The starting design is an 86-residue helical minibinder aimed at a glutaredoxin from Negativicutes, and the model finds no convincing way to seat it on that target. All structures here, and every gain, loss or tie, come from computation rather than measurement.

Target sequence: MKNIKIFILHGCPYCHNAMKAWKELTAQEAYQGMTAEWIYEDEHPESAKGFDHYYCPSIFVDETKVYEAHPGDSYEVTAEKVREALNLAR

Starting design: GSEEERRREAERRKLTEEEIREIREKLYEAAIGRELSEEELEDIRLNVAAQIMDKYGLPPVYSIFRQIMRIAREEFEFIRRLRRLQ

Predicted starting complex, target first:
């Protein structure tokens, strides 16, 4: 199983969408037991070294960026990208 | 890298008076006259943040979230004071 890293920030509504999507998706049997490293970048900026991105949430599978949030991204867009990361990592 | 530099530039973006006014208005409309838990207040704040960021194309960076969190803290305190004056 590949590693999933998700960079987030406090107070970020798009990060909240990613957290909600993760919870809903990993409740499904297909993704049961899968985990991610959730990194609060505002508290741990050094942890983002080597993971080039502009915005949060940013989702990496190993070192490959799967998703980077943009203004206007819906919950559904974010949820599909979280699913994509889960599929790539399993 | 160059993406880190772009994020640092986005982190300098300050909310305009129009954006601040609209944030306060939306928070007030959602919270006034209601007795709300901390979880409900957080939901309101996050929903308003998403709406304003989408409308004005604000970057999803900590500086923007921090500014909105501060405005929300001030607005919810103002609403609490209004309830105590009733």
């Amino acid at each position: 199983m590949k590693n999933i890293k998700i960079f987030i920030l406090h107070g970020c509504p798009y990060c909240h969408n990613a957290m909600k999507a993760w919870k809903e998706l990993t409740a499904q049997e297909a993704y049961q037991g899968m985990t991610a490293e959730w990194i609060y970048e505002d508290e741990h900026p050094e942890s983002a070294k080597g993971f080039d991105h502009y915005y949060c949430p940013s989702i990496f599978v190993d070192e490959t960026k799967v998703y980077e949030a943009h203004p206007g991204d819906s919950y559904e867009v974010t949820a599909e990208k979280v699913r994509e990361a889960l599929n790539l990592a399993r | 890298g160059s993406e880190e530099e772009r994020r640092r530039e986005a982190e300098r973006r300050k909310l305009t008076e129009e954006e601040i006014r609209e944030i306060r208005e939306k928070l007030y409309e959602a919270a006034i006259g209601r007795e709300l838990s901390e979880e409900e207040l957080e939901d309101i704040r996050l929903n308003v943040a998403a709406q304003i960021m989408d409308k004005y194309g604000l970057p999803p960076v900590y500086s923007i979230f921090r500014q909105i969190m501060r405005i929300a803290r001030e607005e919810f305190e103002f609403i609490r004071r209004l309830r105590r004056l009733q």

Each candidate is built on the incumbent, the best design so far, and compared with it. Residues belong to the binder unless marked as the target's.

The first candidate, D54->F in helix 3, is predicted to bind worse. It trades a small acid for an aromatic ring, but neither version docks reliably, so no contact explains the drop.

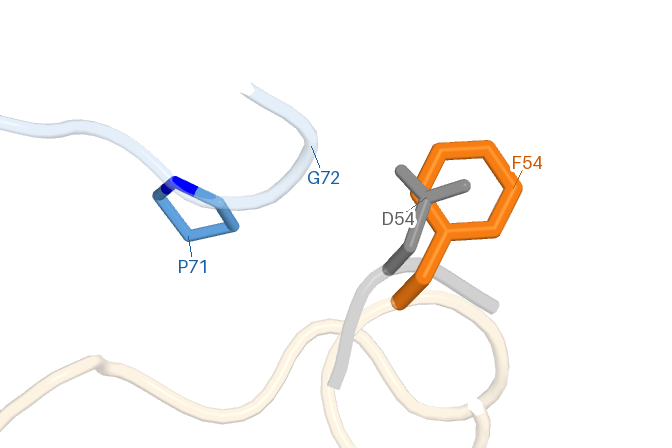
D54->F near target P71 and G72, with the old side chain gray, the new one orange and target residues blue. Dashes in these pictures mark polar contacts in a single prediction; the text goes by what most predictions agree on, which may be fewer bonds.

E3->R/L46->E, in helices 1 and 3, ranks lower. One edit reverses a charge and the other puts a charge in place of a hydrophobic side chain. The placement stays uncertain, and their effects cannot be separated.

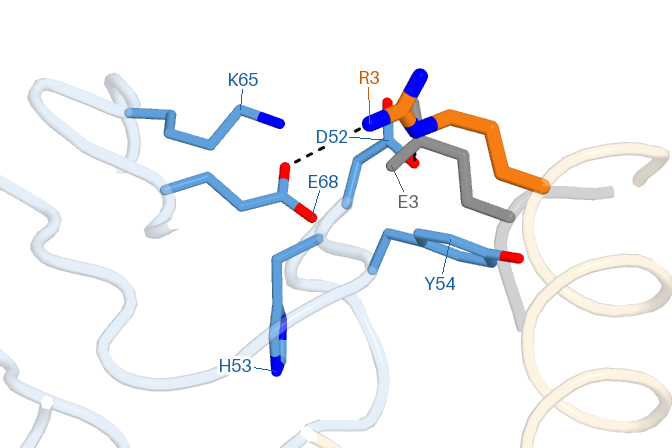
E3->R with target D52, H53, Y54, K65 and E68.

A50->D, in helix 3, is predicted to impair binding. Aspartate favors a helix less than alanine does and is costly to bury. Either could matter, though there is still no dependable pose to inspect.

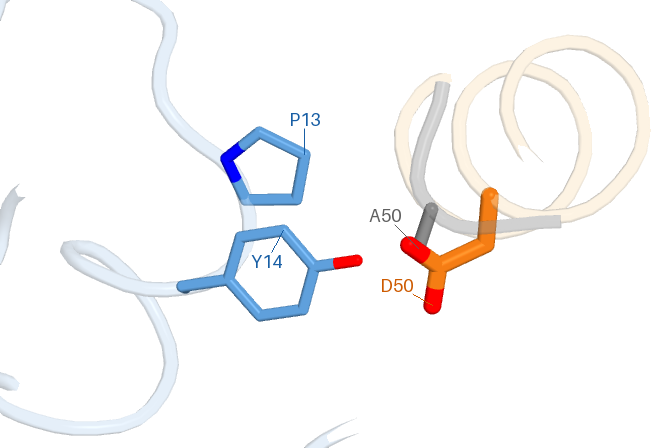
A50->D beside target P13 and Y14.

With E4->S in helix 1, predicted binding is about unchanged. The serine makes no lasting contact with the target, and the starting design remains the incumbent.

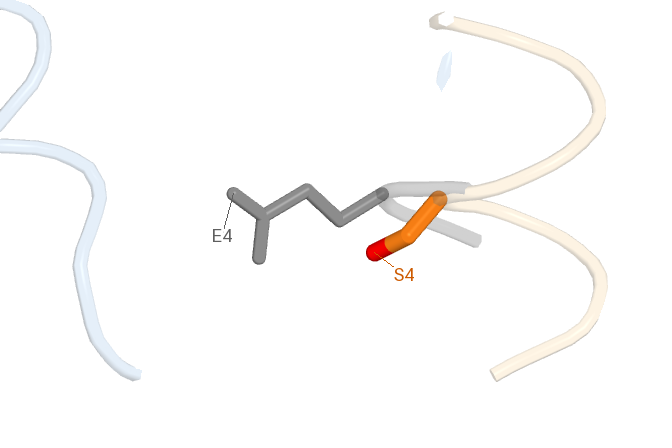
E4->S, with no target residue near enough to draw.

P60->L, in the loop between helices 3 and 4, is predicted to improve binding. The binder now has a defined pose, with L60 nestled against target Y14, Y55, A69, H70 and P71. Leucine reaches farther than proline and frees the backbone from proline's ring, which plausibly lets the loop settle into this largely hydrophobic patch. The edit is carried forward.

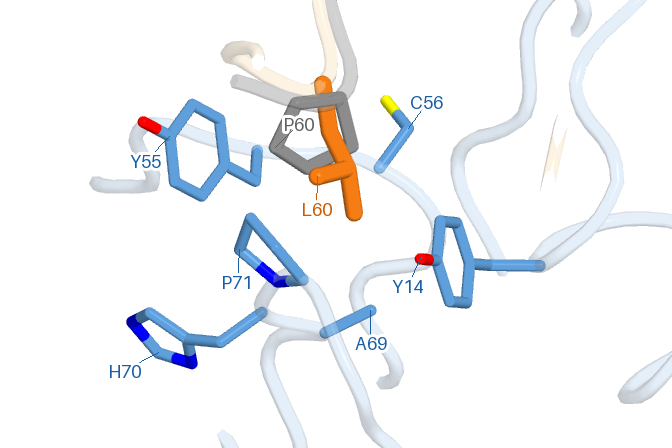
P60->L among target Y14, Y55, C56, A69, H70 and P71.

R6->K/D43->Y, in helices 1 and 3, ranks far lower. In the incumbent, R6 has a backbone hydrogen bond with target Y54, while D43 only grazes target H16. The candidate has no reliable pose. Lysine keeps the charge but offers fewer hydrogen-bonding options, and tyrosine adds bulk at the rim, so either edit could be responsible.

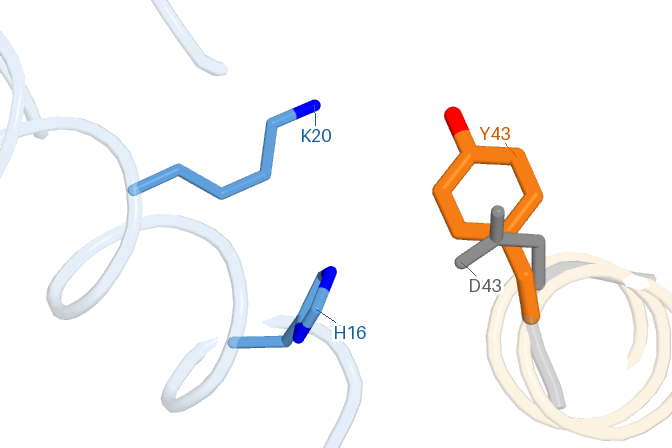
D43->Y near target H16 and K20, with the variant laid onto the earlier design's pose.

The loop pair P59->V/L60->I is predicted to bind far worse. P59 had rested on target Y55, next to the patch filled by L60, and the docking now becomes uncertain. Both new residues branch close to the backbone, which may distort the loop's fit, but neither is tested alone.

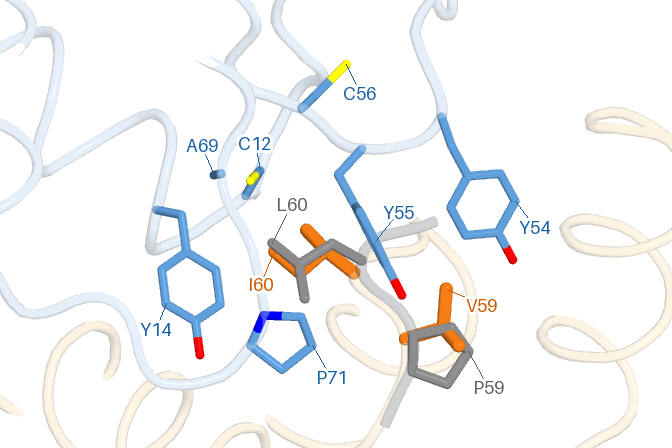
P59->V/L60->I with target C12, Y14, Y54, Y55, C56, A69 and P71.

E25->R, in helix 2, makes the design less likely to bind, by the model. E25 has no persistent contact with the target, yet the charge reversal leaves the binder without a settled position. The contacts do not explain why.

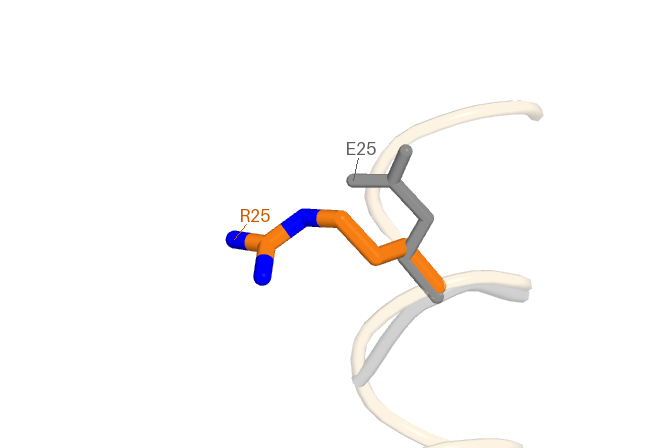
E25->R, with no target residue within drawing range.

F65->L, in helix 4, ranks about level with the incumbent. Phenylalanine lies against target L9, G11, C12 and P13, and leucine retains all but P13. Elsewhere, E3 gains contact with target D52 and H53, while M53 loses target Y14. An aromatic ring seems dispensable here, but the edit brings no advantage and is not kept.

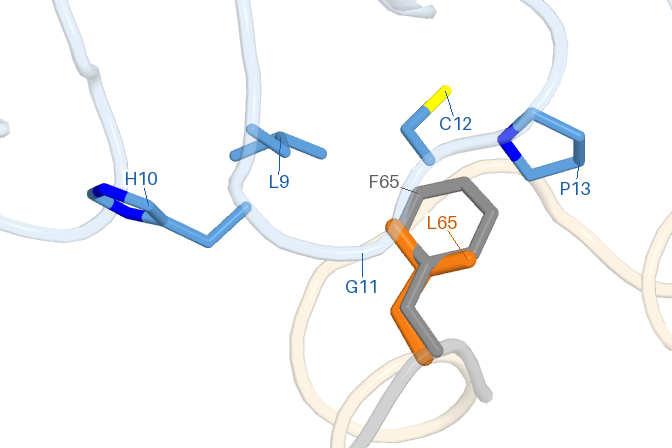
F65->L against target L9, H10, G11, C12 and P13.

E3->V, in helix 1, leaves predicted binding much the same. The glutamate only brushes target Y54, whereas the valine leans on target D52. This exchange at the edge of the interface appears to matter little, and the incumbent stays.

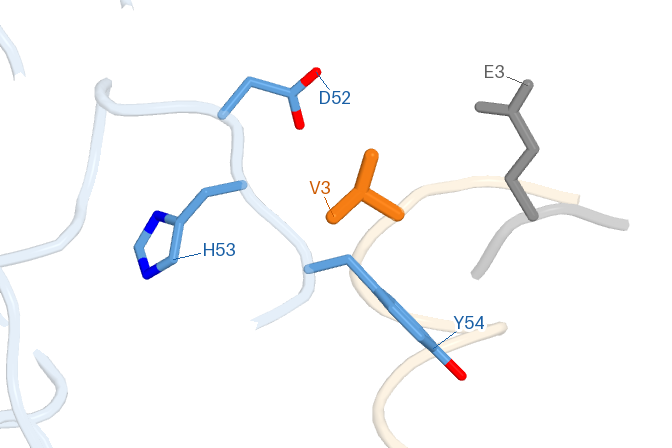
E3->V near target D52, H53 and Y54, with the old binder laid onto the new pose.

R7->E, also in helix 1, is predicted to impair binding severely. R7 forms a salt bridge with target E41, hydrogen-bonds to the backbone of target H53 and lies along target Y54. Glutamate would face that acid with a like charge and cannot donate the hydrogen bond, which probably explains why no dependable pose remains.

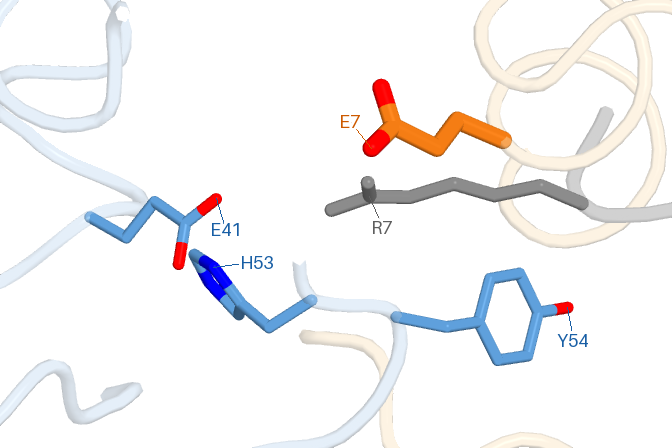
R7->E with target E41, H53 and Y54.

L60->I/M69->V, in the loop and helix 4, ranks lower. L60 had filled its patch and M69 had touched target G11, but the candidate cannot be placed with confidence. Both candidates carrying I60 have fallen behind, which hints that leucine's shape matters, although each includes another edit.

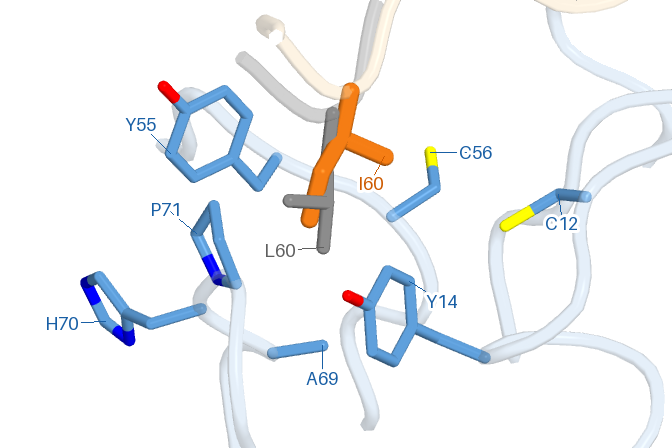
L60->I among target C12, Y14, Y55, C56, A69, H70 and P71.

F65->M is predicted to bind far better. Methionine keeps contact with target G11, C12 and P13 and gives up target L9. Elsewhere, A10 reaches target Y54, and L60 gains a backbone-to-backbone hydrogen bond with target C56, a bond that proline, lacking an amide hydrogen, could not donate. Since leucine at position 65 made no difference, losing the ring is unlikely to be the whole reason. Methionine's slim, flexible chain may let the binder seat more closely. This candidate becomes the incumbent.

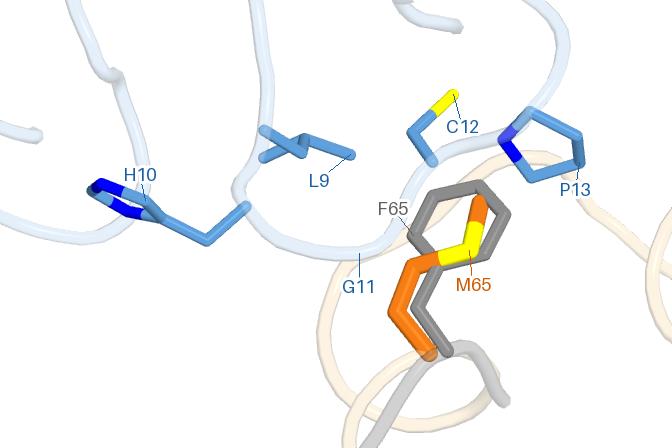
F65->M against target L9, H10, G11, C12 and P13.

R7->Y is less likely to bind, by the model. Tyrosine still lies on target Y54, but the salt bridge to target E41 is gone. R6 and A10 also lose their hold on target Y54, and E3 comes close to the like-charged target D52. Together with the glutamate result, this suggests that position 7 needs arginine's charge or hydrogen bonding as well as its packing.

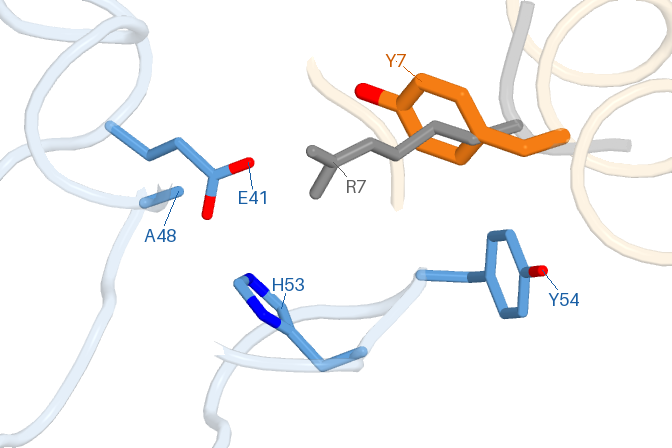
R7->Y with target E41, A48, H53 and Y54.

E3->V/A49->F, in helices 1 and 3, ranks higher. In the incumbent, E3 sits near another acid, target E68. Valine removes that likely repulsion and only skims target D52 and H53. F49 meets target P13 as alanine did, but with a broad ring suited to covering proline. L60 adds packing against target C56, and M65 shifts from target P13 to target L9. E3->V alone was neutral, but on an earlier incumbent, so the credit cannot be assigned to either edit. Both are carried forward.

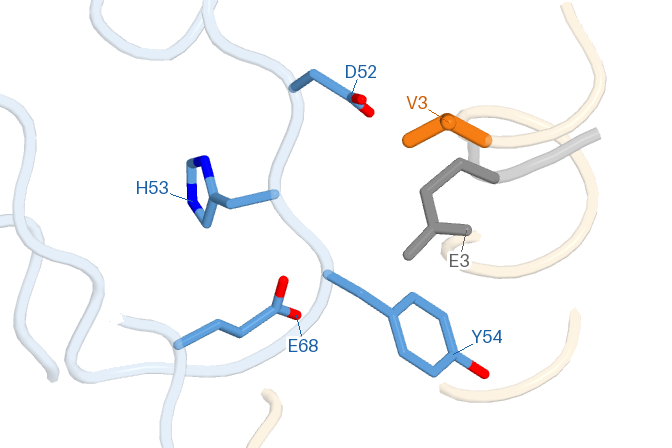
E3->V near target D52, H53, Y54 and E68.

A10->L, in helix 1, is predicted to improve binding. The alanine has no consistent target contact in the incumbent, whereas leucine reaches the ring of target Y54. R7 also gains a hydrogen bond to the backbone of target F51. The longer hydrophobic side chain probably fills a gap and steadies the helix against the target, and it is kept.

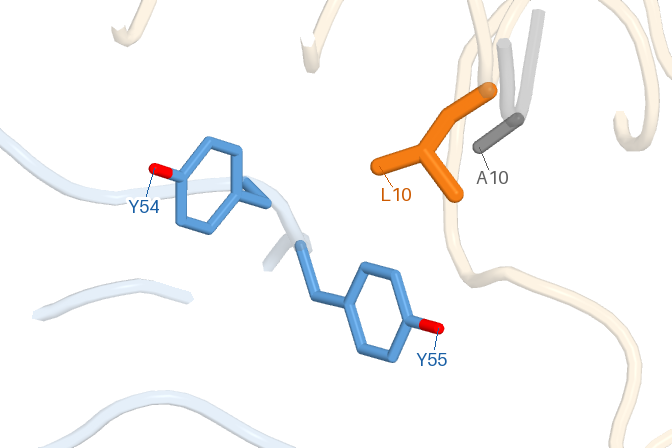
A10->L beside target Y54 and Y55.

The best design overall therefore carries E3->V/A10->L/A49->F/P60->L/F65->M. It is predicted to bind far better than the start, and its interface is modelled with confidence.

Final design: GSVEERRRELERRKLTEEEIREIREKLYEAAIGRELSEEELEDIRLNVFAQIMDKYGLPLVYSIMRQIMRIAREEFEFIRRLRRLQ

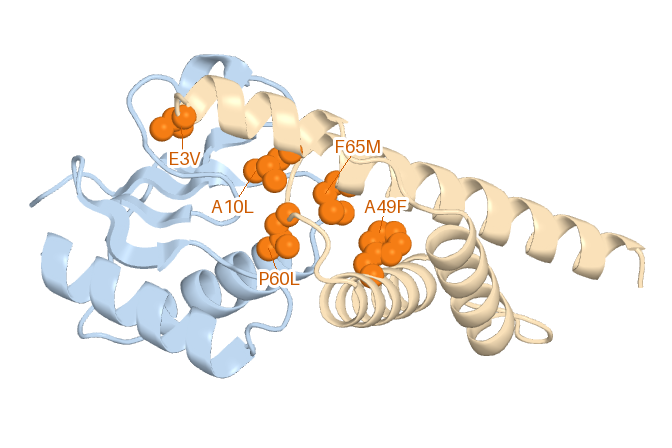
The whole final complex, with the target pale blue, the binder pale orange and side chains that differ from the start as orange spheres.

For this target, the predictions favor a largely hydrophobic interface held in register by backbone hydrogen bonds. At its center is leucine at position 60, packed among target Y14, Y55, C56, A69, H70 and P71 and bonded to the backbone of target C56, while P59 and V61 rest on target Y55. Position 65 does best with flexible methionine, which covers target L9, G11 and C12. Nonpolar helix 3 residues L46, F49, A50 and M53 surround target P13.

On helix 1, the predictions favor arginine at position 7 and leucine at position 10, which join V3 and R6 around target Y54. In the final model, R7 hydrogen-bonds to the backbone of target F51 and H53 and no longer shows the salt bridge to target E41, so its reach and hydrogen-bond donors may matter as much as its charge.

The predictions disfavor glutamate or tyrosine at position 7, proline at 60, aspartate at 50 and phenylalanine at 54, the last two judged only before a clear pose emerged. Isoleucine at 60 and lysine at 6 are suspect, though seen only alongside other edits. Even positions away from the interface call for care, since arginine at 25 is predicted to weaken binding.